# Designing a minibinder for a Mut7-C RNase domain

A glutamate sits between a histidine and a cysteine on a loop of the target, a Mut7-C RNase domain-containing protein from unclassified Methanomassiliicoccales. A 78-residue minibinder faces this site with helices 1 and 4. All structures and binding outcomes here are computed, not measured in an experiment.

Target sequence: MTEPSFLLDGMLGSLARWLRIIGYDSEYLRDEEDSALLAILGDRYLLTRDKQLSQRAGPKGFYLESDDLDVQLSTVVERFALRLDLERTRCSACNGLLQKASKDVVKDKVEEGTWSEHQEFWMCHECGKVYWQGAHWKNIRDRLDKIS

Starting binder: DEEDEVARGRLENTREFMKNPENRREMEAAFDRVLSPEEAALLRALLERDGYTKEERAAILRMFRKLRPVINEIYARQ

Each variant is built on the running best and compared with it, and only improvements carry forward. Residues belong to the binder unless marked as the target's.

## R10→F + E26→R

In helix 1, R10 forms a salt bridge with target E126 and touches target C127. E26, in helix 2, has no steady contact. What does changing both do?

Result: The predicted effect is positive, and both changes stay. F10 lies against target C94, E126 and C127, while N72 gains contact with target L97. Aromatic packing probably helps, though neither change is tested alone.

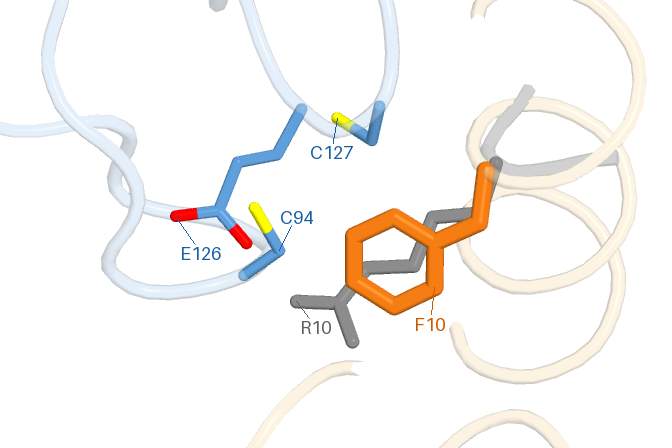
R10→F beside target C94, E126 and C127, with the old side chain gray, the new one orange and target residues blue. The close-ups each come from a single predicted structure, whose polar contacts are dashed; only those that persist from model to model count as bonds in the text.

## F10→Y

F10 rests on target C94, E126 and C127. How does adding a hydroxyl affect it?

Result: This variant is predicted to bind more tightly and becomes the running best. Y10 keeps those neighbors, and N13 gains a hydrogen bond to the backbone of target E126. A more polar ring may suit this partly charged loop.

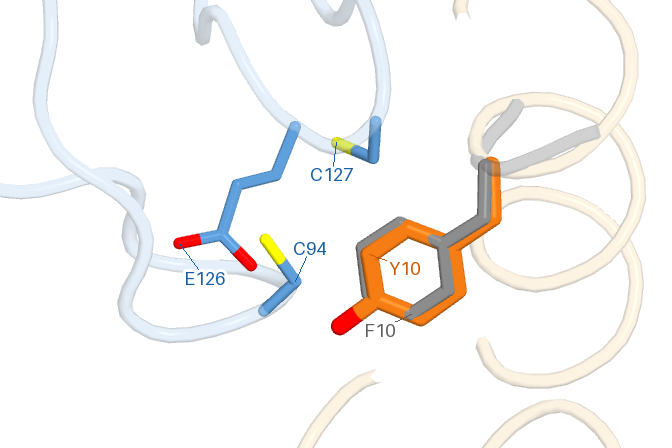
F10→Y with target C94, E126 and C127.

## Y75→W

Y75, in helix 4, touches target H125 and hydrogen-bonds to its backbone. What does a larger ring do?

Result: Predicted binding is about the same, so Y75 stays. W75 contacts target Q99 and H125 without the hydrogen bond, perhaps an even trade.

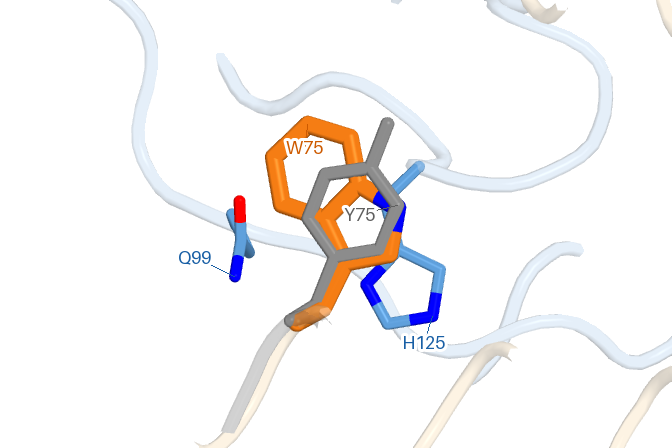
Y75→W with target Q99 and H125.

## T14→A + I71→R

T14, in helix 1, has no steady contact, and I71, in helix 4, only grazes target H125 and E126. How do alanine and arginine compare?

Result: The pair is predicted to bind more weakly. R71 touches target E126 and bonds to its backbone, while N13 stops packing there. Arginine may crowd the loop, but T14→A could also contribute.

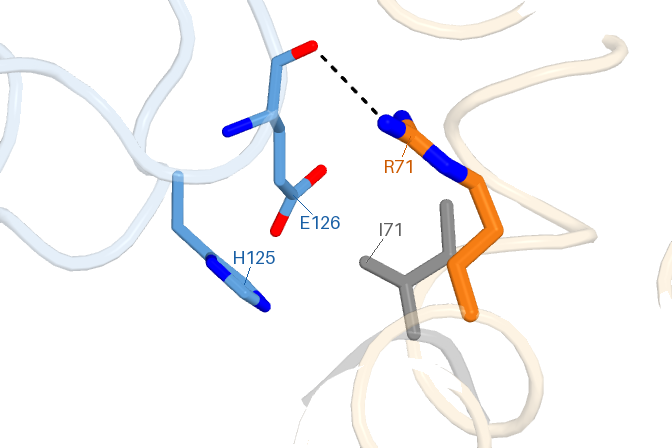
I71→R with target H125 and E126.

## V6→I + R68→H

V6, in helix 1, sits against target A93 and C94. R68, in helix 4, forms salt bridges with target E27 and E126, touches target N95 and bonds to the backbone of target C94. What follows from replacing both?

Result: The predicted effect is strongly negative. I6 touches only target A93. H68 hydrogen-bonds to target C94 and E126 but forms neither salt bridge. Either change could be responsible.

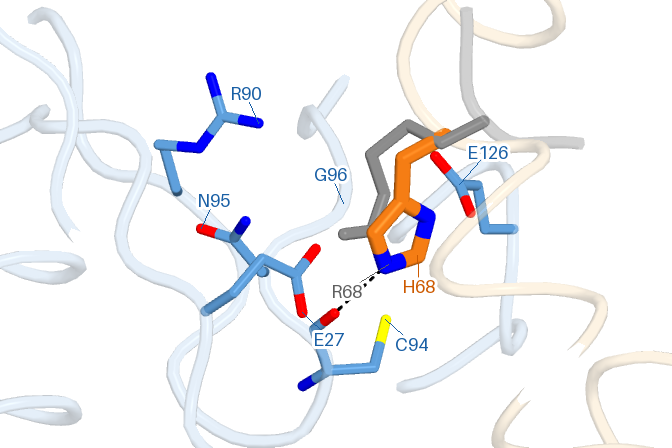
R68→H with target E27, R90, C94, N95, G96 and E126.

## R68→H

What happens when V6 stays and only R68, the link between target E27 and E126, changes?

Result: This change alone is predicted to bind far more weakly. H68 touches and hydrogen-bonds to target E126, but both salt bridges and the bond to target C94 disappear. Shorter and mostly neutral, histidine probably cannot span the two acids.

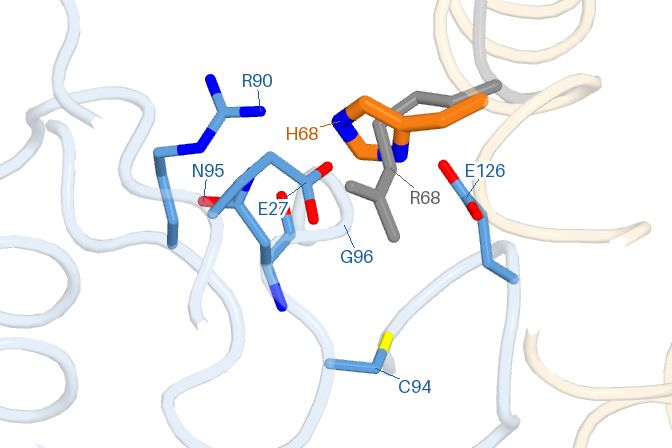
R68→H alone, among target E27, R90, C94, N95, G96 and E126.

## K19→A + F64→R

K19, in helix 1, lacks a steady partner, and F64, in helix 4, just brushes target E126. How does this pair of changes fare?

Result: Tighter binding is predicted, and both carry forward. R64 forms a salt bridge with target E126, touches target C94 and bonds to its backbone. E16 pairs with target K109, while Y10 loses target C94 and C127. The new contacts at position 64 plausibly help, although K19→A may contribute.

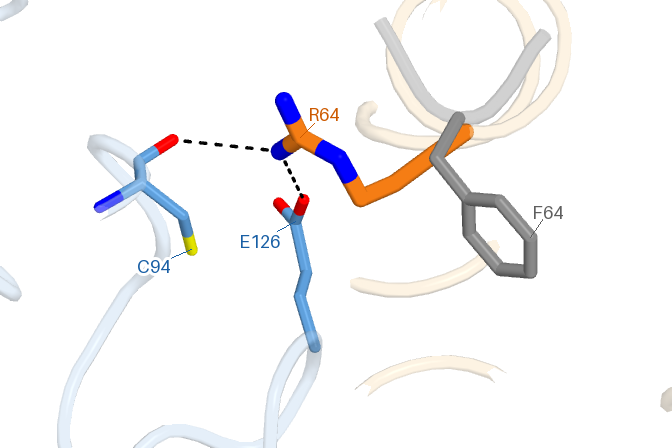
F64→R with target C94 and E126.

## R65→N

R65, in helix 4, lies along target strand residues E27 and L29. What does a short amide do here?

Result: The predicted effect is large and negative. N65 touches and hydrogen-bonds to target E27 but loses target L29. The bond apparently cannot replace arginine's reach and positive charge beside an acid.

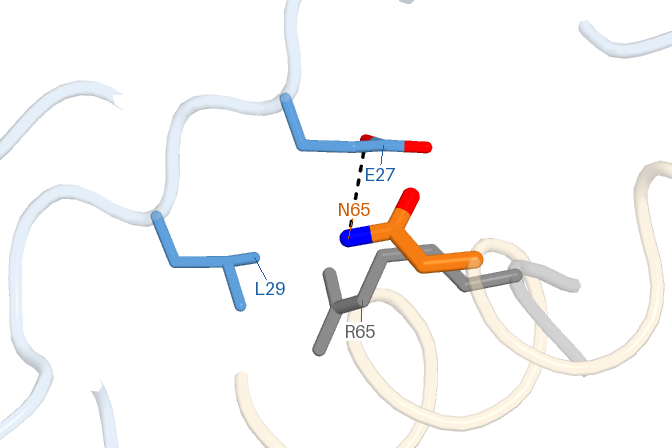
R65→N with target E27 and L29.

## E16→R

E16, in helix 1, forms a salt bridge with target K109. What if its charge is reversed?

Result: The prediction hardly moves, and E16 stays. R16 only skims target V105, K109 and M123, suggesting that the bridge contributes little.

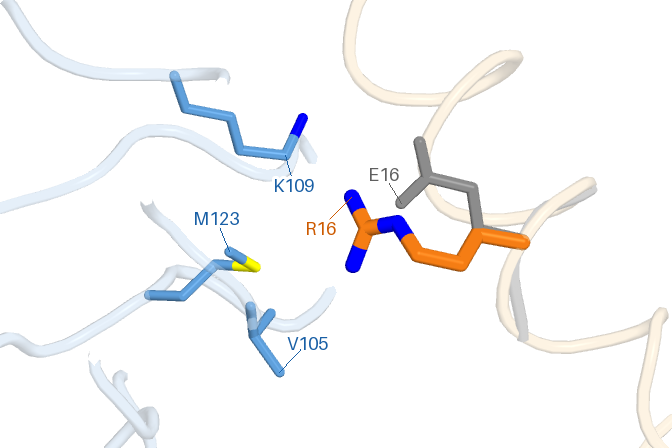
E16→R with target V105, K109 and M123.

## N13→L

N13, in helix 1, hydrogen-bonds to the backbone of target H125 and touches target G128. How does a nonpolar side chain compare?

Result: With leucine, the design is predicted to bind more weakly. L13 lies along target H125 through G128, and Y10 loses target E126. Leucine's side chain cannot hydrogen-bond, and broader packing seems not to compensate.

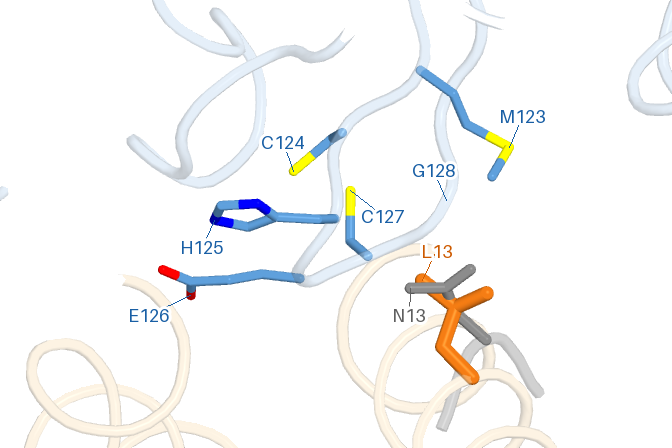
N13→L beside target M123 through G128.

## E3→W + R65→Q

E3, in helix 1, pairs with target R30 near the like-charged target D31. R65 contacts target E27 and L29. What happens when both become neutral?

Result: Much weaker binding is predicted. W3 covers target Y28, L29 and R30, while Q65 touches only target E27. The earlier R65→N outcome points toward the lost arginine, but tryptophan's share is unknown.

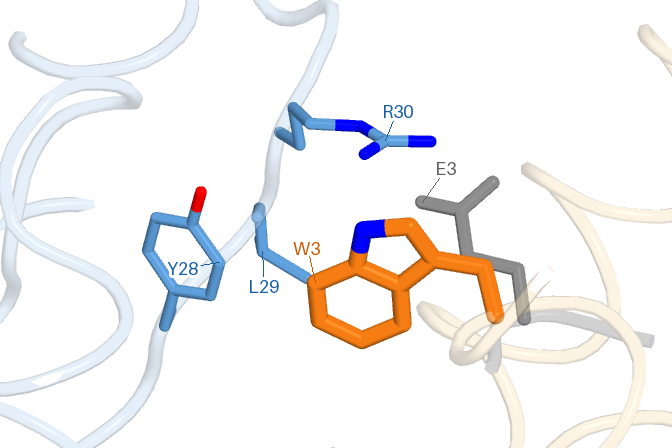
E3→W with target Y28, L29 and R30.

## N72→A + Y75→R

In helix 4, N72 touches target L97 and hydrogen-bonds to target H125, which Y75 also contacts. What comes of changing the two together?

Result: The variant is predicted to bind far more weakly. A72 scarcely reaches either partner, while R75 touches target H125 and bonds to its backbone. Losing the amide, the aromatic ring or both may explain the drop.

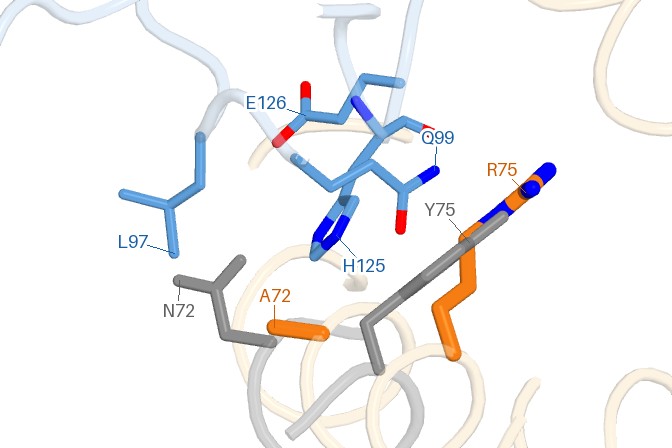
N72→A + Y75→R with target L97, Q99, H125 and E126.

## D1→Q + G9→M

D1, at the chain's tip, pairs with target R30. G9, in helix 1, makes glancing contact with target E126, C127 and G128. What do longer side chains do?

Result: The predicted effect is roughly neutral, and neither change stays. Q1 has no steady partner, M9 meets target C127, and the binder shifts. New Y10 contacts with target H125 and E126 may offset the salt bridges lost by E2 and E3.

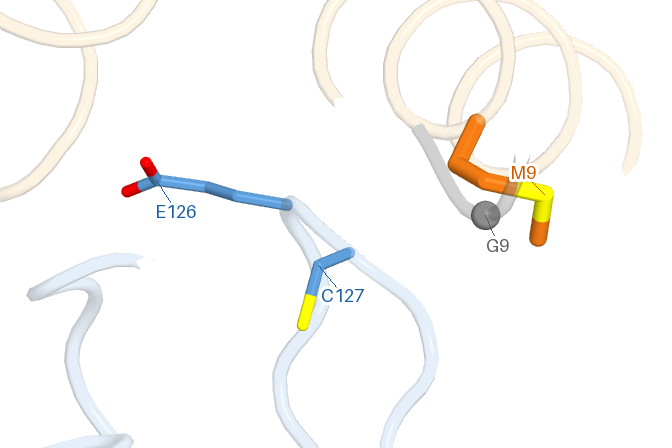
G9→M with target E126 and C127.

## D1→N

What if D1 alone gives up the charge that pairs it with target R30?

Result: Predicted binding is essentially unchanged, so D1 remains. N1 makes no lasting contact, and E3 also loses target R30, suggesting that these salt bridges are dispensable.

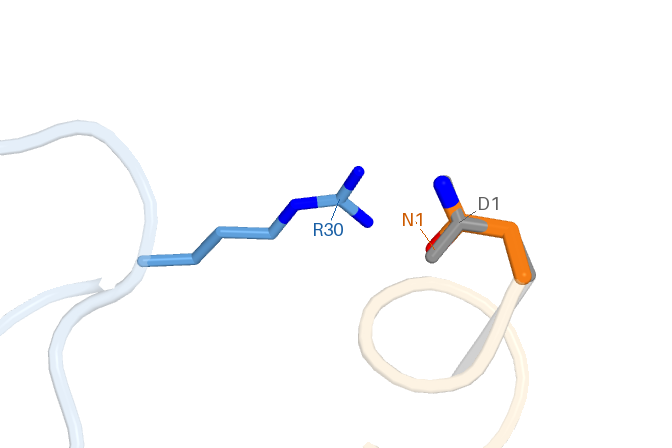
D1→N with target R30.

## E2→R + V6→Y

In helix 1, E2 forms a salt bridge with target R17, and V6 rests on target A93 and C94. What do a reversed charge and a ring bring?

Result: The predicted effect is strongly negative. The binder cannot be placed reliably, so no contacts explain the outcome. Repulsion from target R17 and crowding by tyrosine are both possible.

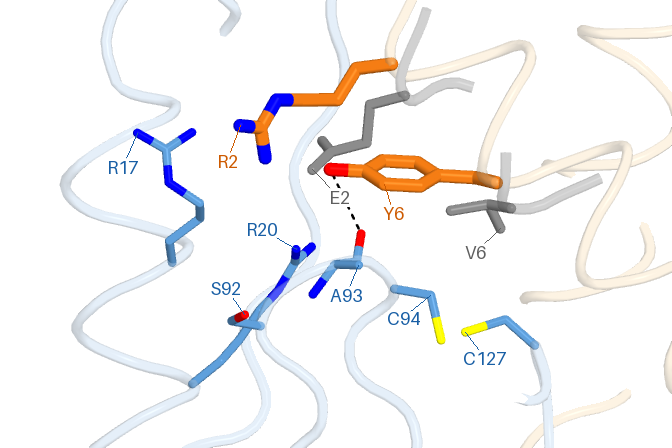
E2→R + V6→Y with target R17, R20, S92, A93, C94 and C127.

## R64→M

R64 packs against target C94, bonds to its backbone and pairs with target E126. How does uncharged methionine compare?

Result: The design is predicted to bind more tightly, and M64 joins the running best. It keeps only the packing against target C94. Both arginine and methionine reach this cysteine, unlike phenylalanine, and methionine may do so without the cost of burying a charge near R68.

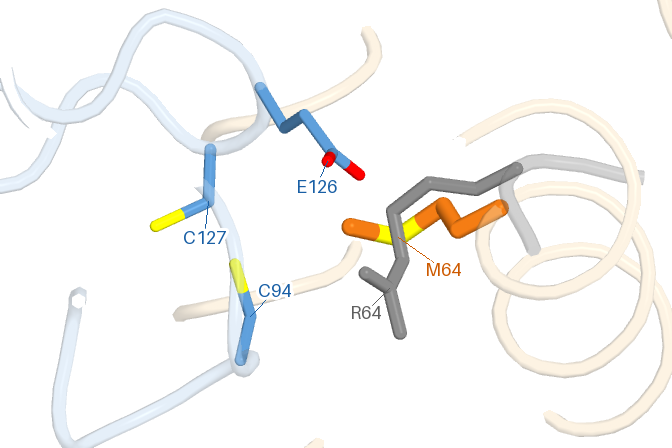
R64→M with target C94, E126 and C127.

## N13→R

N13 still bonds to the backbone of target H125 and touches target G128. What does a long, charged side chain do here?

Result: The predicted effect is negative. R13 contacts target E126 and G128 but, like leucine, lacks the bond to target H125. That shared loss is the likely reason.

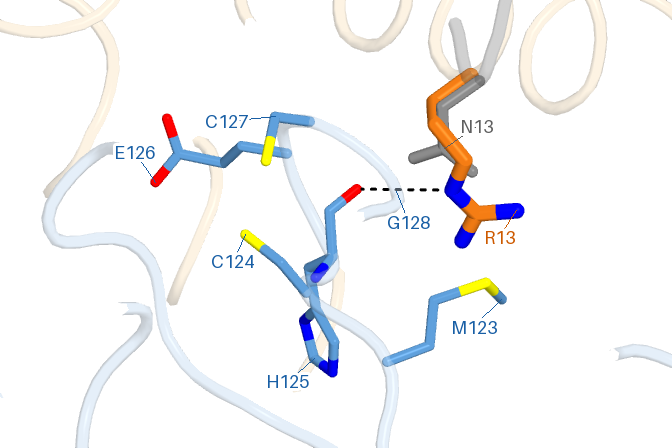
N13→R beside target M123 through G128.

## R65→K

In the running best, R65 lies against target E27. What happens when lysine carries the charge instead?

Result: This variant is predicted to bind more weakly. K65 touches both target E27 and L29, so lost packing does not explain it. Arginine's flat, charged guanidinium group may suit this strand better than an amine or amide.

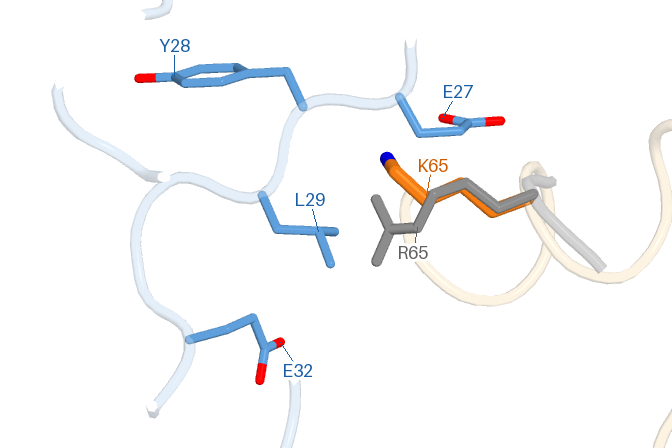
R65→K with target E27, Y28, L29 and E32.

## The final design

The overall best carries R10→Y + K19→A + E26→R + F64→M. It is predicted to bind far more tightly than the start, with a confidently modelled interface.

Final binder: DEEDEVARGYLENTREFMANPENRRRMEAAFDRVLSPEEAALLRALLERDGYTKEERAAILRMMRKLRPVINEIYARQ

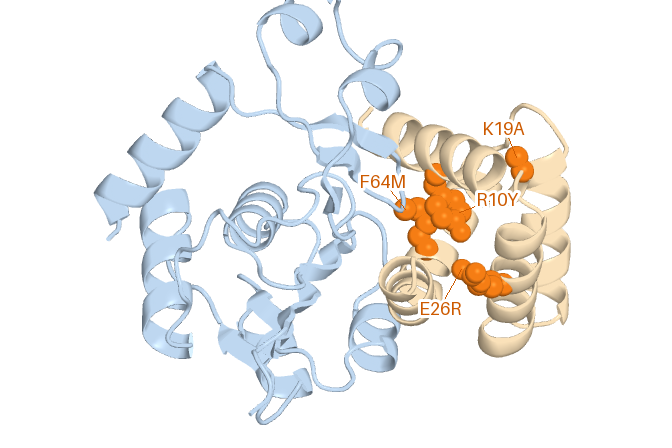
The final complex, with the target pale blue, the binder pale orange and side chains that differ from the start as orange spheres.

## What this target wants

On helix 4, the predictions favor arginine at 68, spanning target E27 and E126, and at 65, alongside target E27. They prefer flexible, nonpolar methionine at 64 against target C94, and support keeping N72 and Y75 together near target H125, with tryptophan tolerated at 75.

On helix 1, they favor tyrosine at 10 against target E126 and asparagine at 13 for the backbone of target H125. Salt bridges from positions 1, 3 and 16 appear to matter little.

The predictions argue against histidine at 68, asparagine or lysine at 65, and leucine or arginine at 13. Changes at 2, 6 and 71 also deserve caution, although they appear only in pairs.